# Mutations at the interface of a minibinder and a Sungbacteria phosphotransferase domain

The target was an aminoglycoside phosphotransferase domain-containing protein from Candidatus Sungbacteria. Its site combined loops bearing acidic and aromatic side chains with neighbouring helices, and was engaged by a helical minibinder of 71 residues. All structures and outcomes described here came from computational prediction rather than experiment.

Target sequence: MPEQKFINWAEEQLKGNASLTKENYGDQSKVFKLHAASGNYFLKIGAGLEKERERLEWLNGKLPVPKVVGFTKIDDKDALLLSAIEGKNLAALSKEWPAEKVVDKLVKALHQFHAIDAKNCPFGNFEADKVLVHSDACLPNFIFQDDNFSGYIDLGELIIANPELDFSAAIWSLQYNLGVGYGRMFLEKYGVENVTDEMVERLRLKYEDMQKEWGL

Starting binder sequence: SELEELREAFREFLEVSRRDGLTRSRVRGMIRRMRAAGMDADDAARFREIIGFDDPAEAIAAFDELVARHE

Here is the predicted structure of the unmutated complex.
């Protein structure tokens, strides 16, 4: 459970009482789900959360992402309060849906993300071969409700980069959840030309190499 | 203790990852906690093997053994 000061602050932002459940560990943070009369929220407590706040504020109105309800610093820790994106994540849905449906949904959601006009994006330099990328485009970060795309989560590492950064995460996550072969299907359906097994494995291993980096 | 907290963090990591899937952010978070507890790159490599186990009881036992090496 978080210290009471963080709970008090969150309830002040919500103008009401909330019950909490411990939800997850992030890179440099702990995440708690809040249940209030007004709906569901996530409270993140830790370090490096100003990056996520800034990215979510820039994305507001451009893509379906959590809304920033509040941000503060208490006892040298960041506190970030977000609206919840309702639904199930695509990794959970991969246990229920046909594999090709999972790939189709991921292709569509990632195409939409990469299509955002990034000319005025402050999180990198826009260049002809670069797009807005999620940076951790794994299945859990795409939320669906009743077959409909609800939104993207975990946007703290969003940058302007080559889309292969997101292909690497997508391919790795598809293989982890569904097995071999779906990374190739993803690249082909996304519209990548001249897809080879060597290209798929190179991109998958790129993501694994990033995970192996000690000291992140 | 730090090591007891790390064991609990791993159990929560497994529970969440089975429910919601695995992300780079959650893996990086565990590795940072392991490093803060004095673990090294070989421990991180073992952790990455352990999270690939199908049976959560085997994963928990293997992680407990990994932590025990630092007691």
């Amino acid at each position: 459970m978080p210290e009471q000061k963080f709970i008090n602050w969150a309830e002040e932002q919500l103008k009401g009482n909330a019950s909490l459940t411990k939800e997850n560990y992030g890179d440099q943070s702990k995440v708690f789900k809040l249940h209030a009369a007004s709906g569901n929220y996530f409270l993140k407590i830790g370090a490096g959360l100003e990056k996520e706040r800034e990215r979510l504020e820039w994305l507001n109105g451009k893509l379906p992402v959590p809304k920033v309800v509040g941000f503060t610093k208490i006892d040298d820790k960041d506190a970030l309060l977000l609206s919840a994106i309702e639904g199930k994540n695509l990794a959970a849905l991969s246990k229920e849906w046909p594999a090709e449906k999972v790939v189709d949904k991921l292709v569509k959601a990632l195409h939409q993300f990469h299509a955002i006009d990034a000319k005025n994006c402050p999180f990198g330099n826009f260049e002809a071969d670069k797009v807005l990328v999620h940076s951790d485009a794994c299945l859990p970060n795409f939320i669906f409700q009743d077959d409909n795309f609800s939104g993207y989560i975990d946007l703290g590492e969003l940058i302007i980069a080559n889309p292969e950064l997101d292909f690497s995460a997508a391919i790795w996550s598809l293989q982890y959840n569904l097995g071999v072969g779906y990374g190739r299907m993803f690249l082909e359906k996304y519209g990548v030309e001249n897809v080879t097994d060597e290209m798929v494995e190179r991109l998958r291993l790129k993501y694994e190499d990033m995970q192996k980096e000690w000291g992140l | 203790s730090e090591l007891e907290e790390l064991r609990e963090a791993f159990r929560e990591f497994l529970e969440v990852s089975r429910r919601d899937g695995l992300t780079r952010s959650r893996v990086r978070g565990m590795i940072r906690r392991m490093r803060a507890a004095g673990m090294d790159a070989d421990d991180a490599a073992r952790f990455r093997e352990i999270i690939g186990f199908d049976d959560p009881a085997e994963a928990i036992a293997a992680f407990d053994e990994l932590v025990a090496r630092h007691e």

Each variant was made from, and compared with, the best design so far, termed the template. Mutations always refer to the binder.

## 1. R26D

R26D weakened predicted binding and was discarded. In helix 2, R26 had only grazed target N24, Y25 and P140, and the variant could not be placed reliably. Such light contacts did not explain the loss, although removing a positive charge near acidic target loops may have contributed.

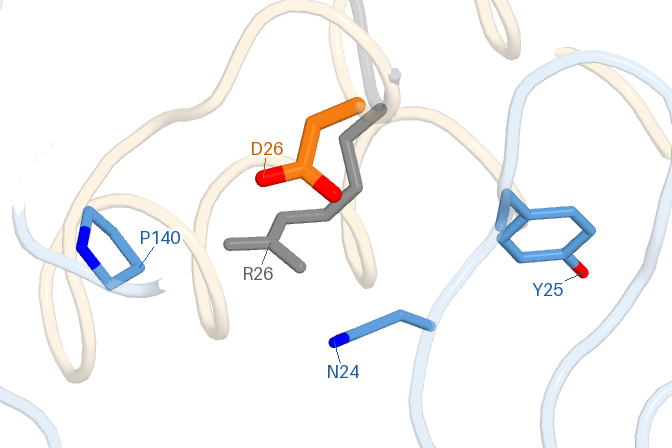
R26D beside target N24, Y25 and P140, with the old side chain in gray, the new one in orange and target residues in blue. These views use one predicted model apiece and draw its polar contacts as dashes; the text goes by what most predictions agree on, which may be fewer bonds.

## 2. E12W+T23V

E12W+T23V left predicted binding essentially unchanged and was not retained. In helix 1, E12 had formed a salt bridge with target K22 and a hydrogen bond with Y25, whereas tryptophan simply lay against both. At loop position 23, valine preserved threonine's contact with target P140, plausibly because the two are similar in size and shape.

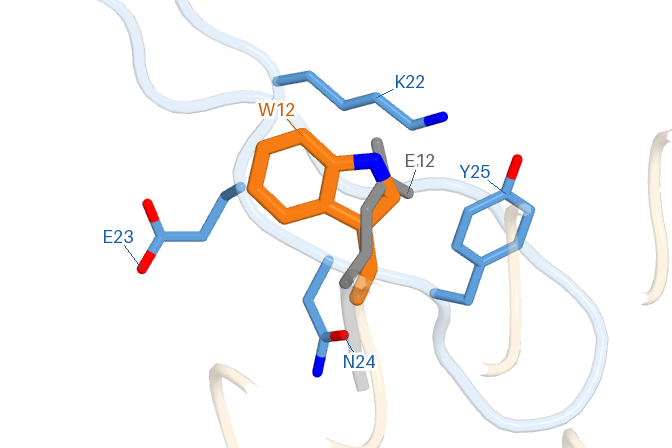
E12W with target K22, E23, N24 and Y25.

## 3. A9P

Modelled binding after A9P was on par with that of the template, which was kept. Proline, like alanine, rested against target Y25, although binder R18 lost its backbone hydrogen bond to target K95. Helix 1 apparently tolerated a residue that usually disrupts helices.

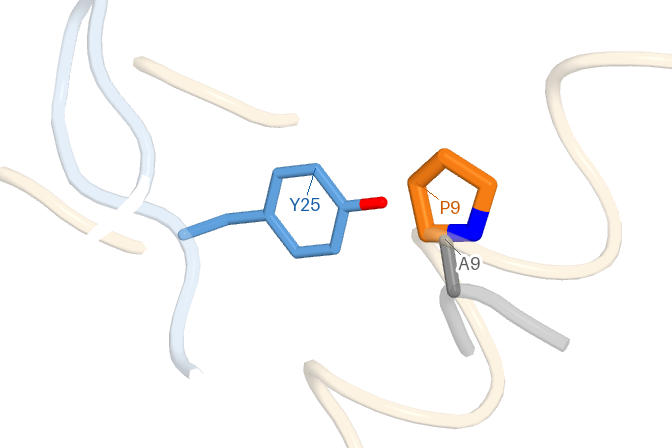
A9P with target Y25.

## 4. R35Y

Following R35Y, the target was expected to be bound less well, and the mutation was dropped. From helix 2, R35 had lain against target G215 and hydrogen-bonded to its backbone. No dependable complex emerged with tyrosine, suggesting that arginine's reach or charge suited the target's C-terminal end.

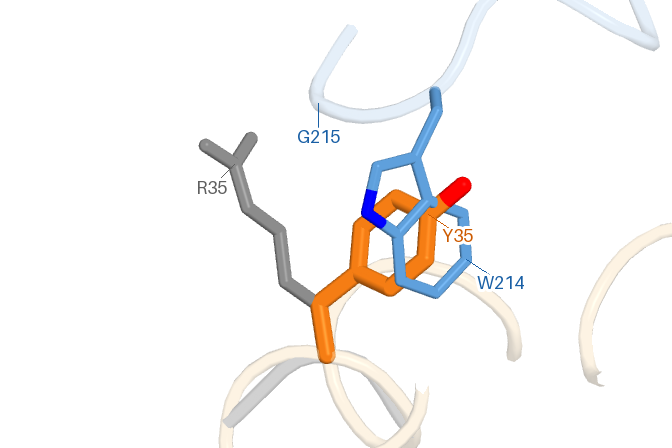
R35Y, laid onto the template's pose, with target W214 and G215.

## 5. R19Y+R26V

In the R19Y+R26V variant, the predicted hold on the target was weaker, so the template stood. R19, in helix 1, had formed a salt bridge with target E23, which tyrosine cannot make. The new binding mode was uncertain and neither mutation was isolated, although replacing R26 again accompanied a loss.

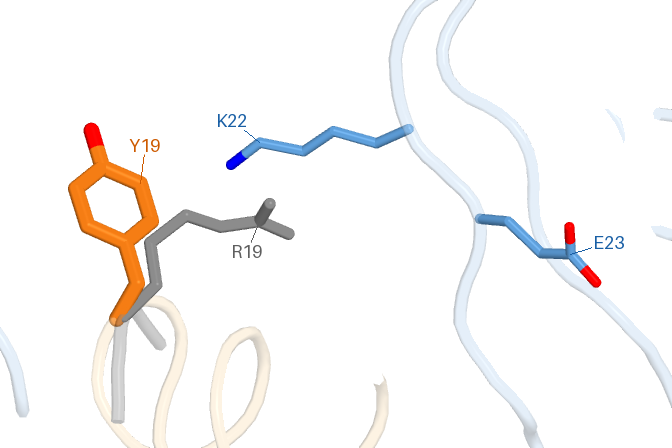
R19Y with target K22 and E23.

## 6. R32Y

R32Y weakened predicted binding and was rejected. The helix 2 arginine had rested against target D27 and Q28, pairing its charge with D27. The variant had no reliable placement, but a neutral ring was presumably a poor partner for this acidic loop.

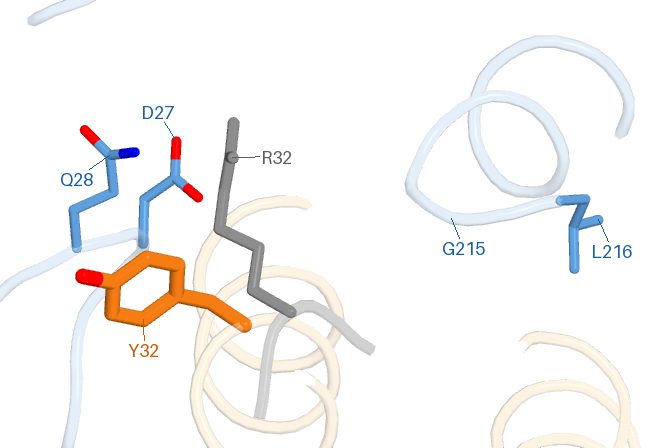
R32Y with target D27, Q28, G215 and L216.

## 7. S25N+R48F

S25N+R48F was a large predicted improvement and became the template. In helix 2, S25 had hydrogen-bonded to target D27 and D136 through interactions involving backbone atoms; asparagine instead bonded to D154. In helix 3, F48 gave up arginine's hydrogen bond to the target Q211 backbone, kept contact with Q211 and K212, and reached W172 and E208.

An amide suits a carboxylate partner, and a phenyl ring can cover tryptophan and the aliphatic parts of polar side chains. Either could have helped, but their contributions were not separated.

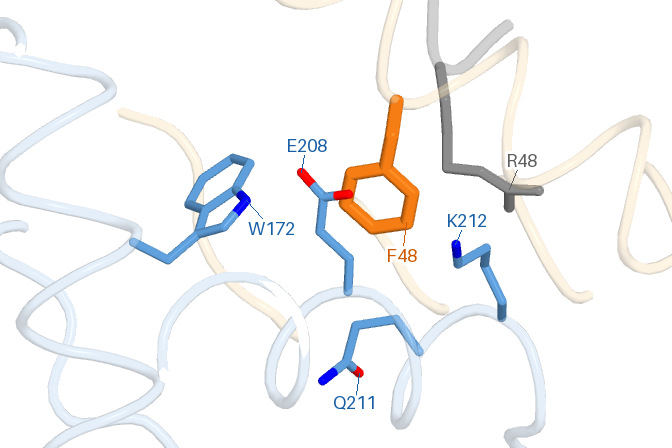
R48F with target W172, E208, Q211 and K212.

## 8. G52F

Modelled binding after G52F was better than that of the template, and the mutation was carried forward. The helix 3 glycine had made no persistent target contact, whereas phenylalanine settled against target W172, Q175 and Y176. The ring probably buried an aromatic surface that glycine had left partly uncovered.

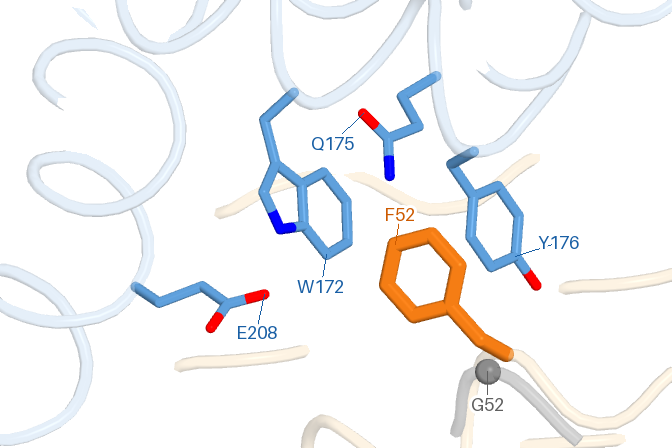
G52F with target W172, Q175, Y176 and E208.

## 9. G21Y+F52Q

Following G21Y+F52Q, the target was expected to be bound far less well, and both mutations were discarded. At loop position 21, faint contacts with target A91 and P140 became equally faint ones with N89 and P140. Q52 still met target W172 and Y176 but lost Q175, and the binder shifted. Removing the aromatic ring, losing glycine's flexibility, or both could have been responsible.

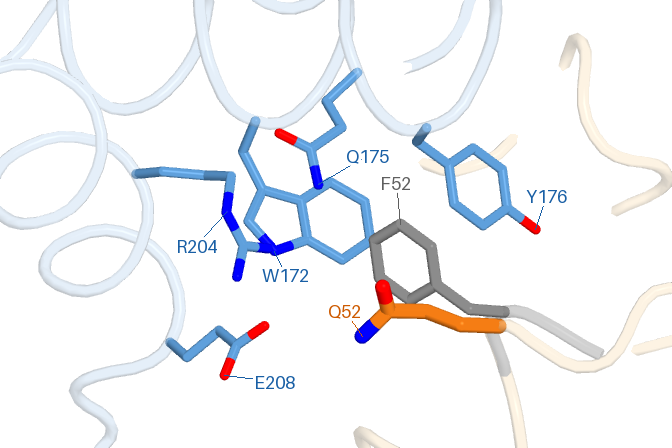
F52Q with target W172, Q175, Y176, R204 and E208.

## 10. F48Y

In the F48Y variant, the predicted hold on the target was weaker, so phenylalanine stayed. Tyrosine hydrogen-bonded to target W172 and Q211 and still touched E208, Q211 and K212, but lost the nonpolar contact with W172. Binder R35 also lost a hydrogen bond to the target K212 backbone. The added hydroxyl may have displaced the ring, at a cost its new bonds did not repay.

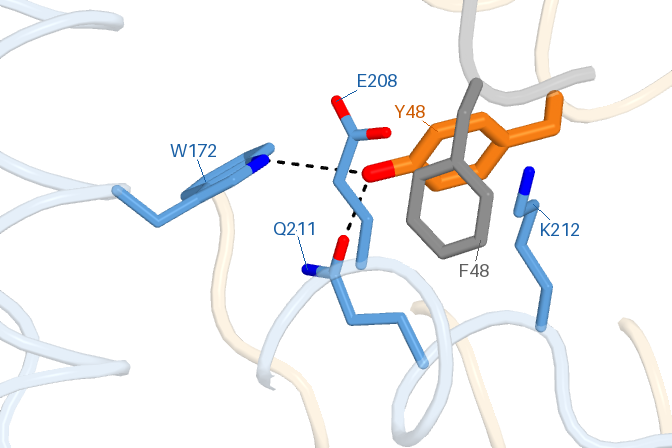
F48Y with target W172, E208, Q211 and K212.

## 11. L22A

L22A improved predicted binding and was adopted. At this loop position, alanine preserved leucine's contacts with target W172 and Y176, while binder S17 and I51 newly reached Y176. With F52 on the same aromatic patch, a smaller side chain probably let neighbouring residues approach more closely.

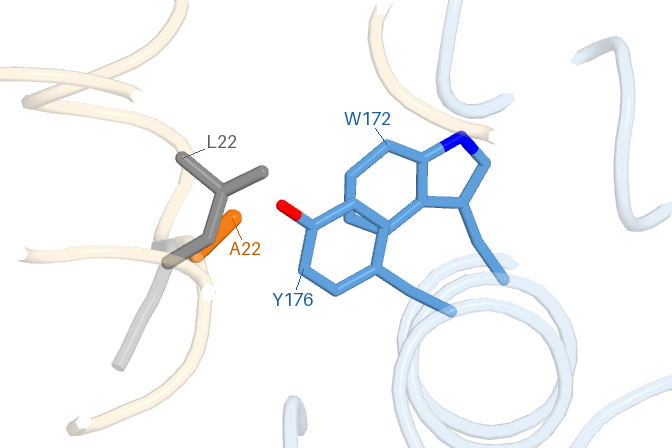
L22A with target W172 and Y176.

## 12. A41E

A41E represented no appreciable predicted change from the template and was not kept. The helix 3 alanine had lacked a lasting target contact, and glutamate reached target Q211. It formed no salt bridge or hydrogen bond there, which may explain why the extra reach added little.

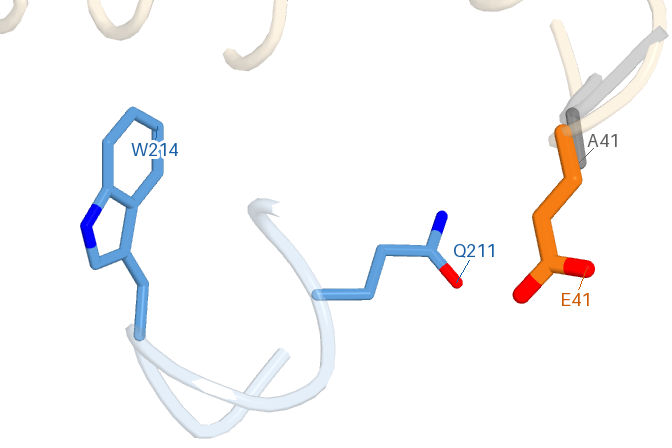
A41E with target Q211 and W214.

## 13. R33K

Modelled binding after R33K matched that of the template, which remained in place. In this template, helix 2 residue R33 had no consistent target partner, and lysine only brushed target G26. Conserving the charge at a peripheral position apparently disturbed little.

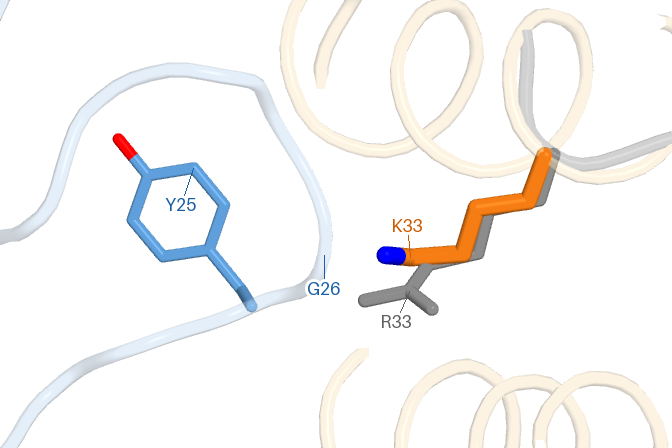
R33K with target Y25 and G26.

## 14. T23L+M39F

Following T23L+M39F, the target was expected to be bound much more weakly, and the pair was rejected. Both positions lay in loops: T23 had rested against target P140, while M39 had no stable target contact. The variant could not be positioned with confidence. Leucine may have crowded P140, but an effect of F39 on the binder's fold could not be excluded.

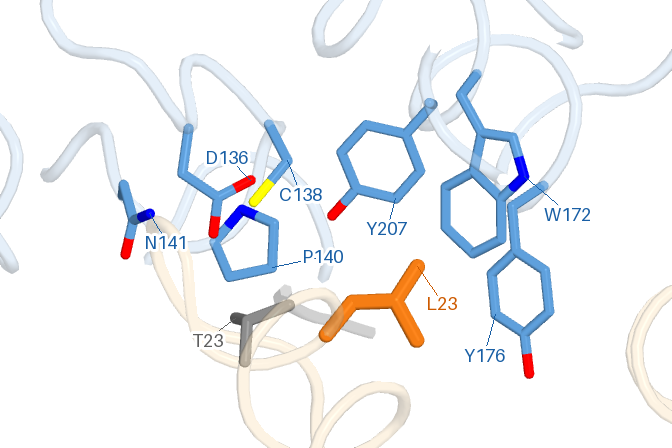
T23L, laid onto the template's pose, with target residues including D136, C138, P140 and N141.

## 15. T23I

In the T23I variant, the predicted hold on the target was far weaker, and threonine was retained. Again no reliable complex was obtained, this time from changing only the residue against target P140. Valine had been tolerated in an earlier template alongside E12W, so the likelier problem was isoleucine's extra bulk rather than loss of the hydroxyl.

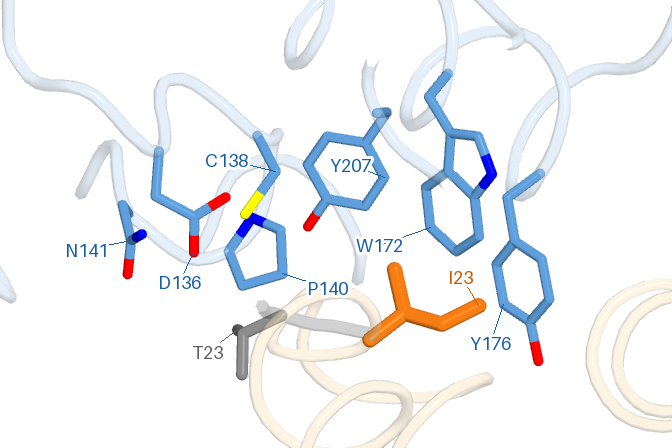
T23I, laid onto the template's pose, with target residues including D136, C138, P140 and N141.

## 16. R35L+A41G

R35L+A41G greatly weakened predicted binding and was discarded. In this template R35 only skimmed target W214 and G215; leucine sat against W214, and position 41 remained without a persistent contact. Binder R24 lost its hydrogen bond to the target S135 backbone. Losing R35 had been unfavourable before, but glycine could also have destabilised helix 3, so the cause remained unresolved.

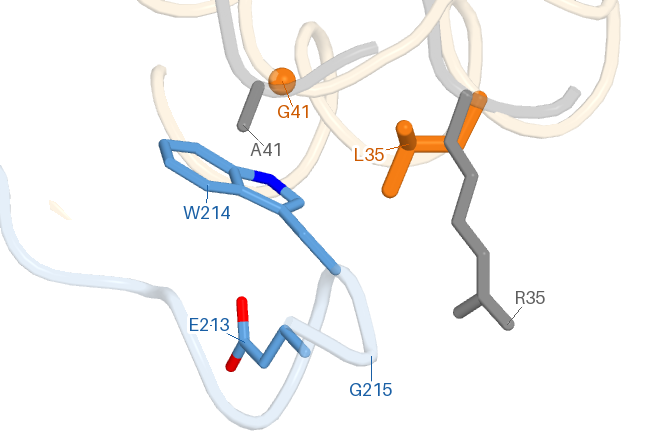
R35L+A41G with target E213, W214 and G215.

## The resulting design and the target's preferences

The best design carried L22A, S25N, R48F and G52F. Its interface was modelled with confidence, and its predicted binding was far better than that of the starting binder.

Final binder sequence: SELEELREAFREFLEVSRRDGATRNRVRGMIRRMRAAGMDADDAARFFEIIFFDDPAEAIAAFDELVARHE

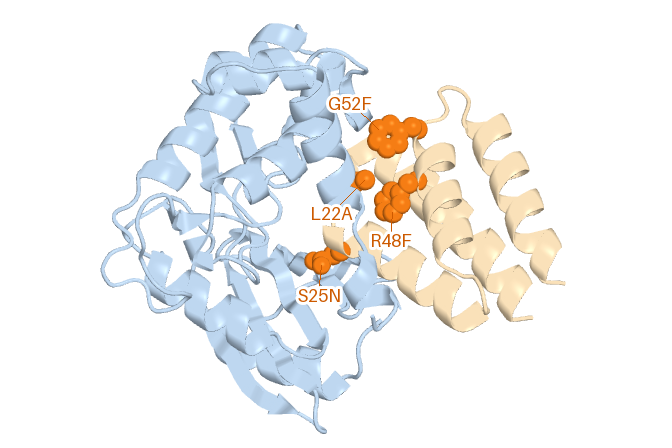
The whole final complex, with the target in pale blue, the binder in pale orange and side chains that differ from the start as orange spheres.

The predictions favoured nonpolar coverage of target W172 and Y176, supplied by phenylalanines at binder positions 48 and 52, the adjacent I51 and a small alanine at 22. They also favoured a compact residue at 23 against target P140. The polar part of the modelled interface rested on binder R24, hydrogen-bonded to target S135, D136 and Y207 through backbone atoms, and N25, bonded to target D154, although the benefit of N25 was never isolated. Backbone hydrogen bonds also tied binder residues 18 to 20 to target K95 and N89.

Binder positions 9, 12, 33 and 41 tolerated some change without predicted gain. The predictions argued against side chains larger than threonine or valine at 23, a hydroxyl on the ring at 48, and replacing the arginines at 26, 32 or 35, even where their contacts appeared slight.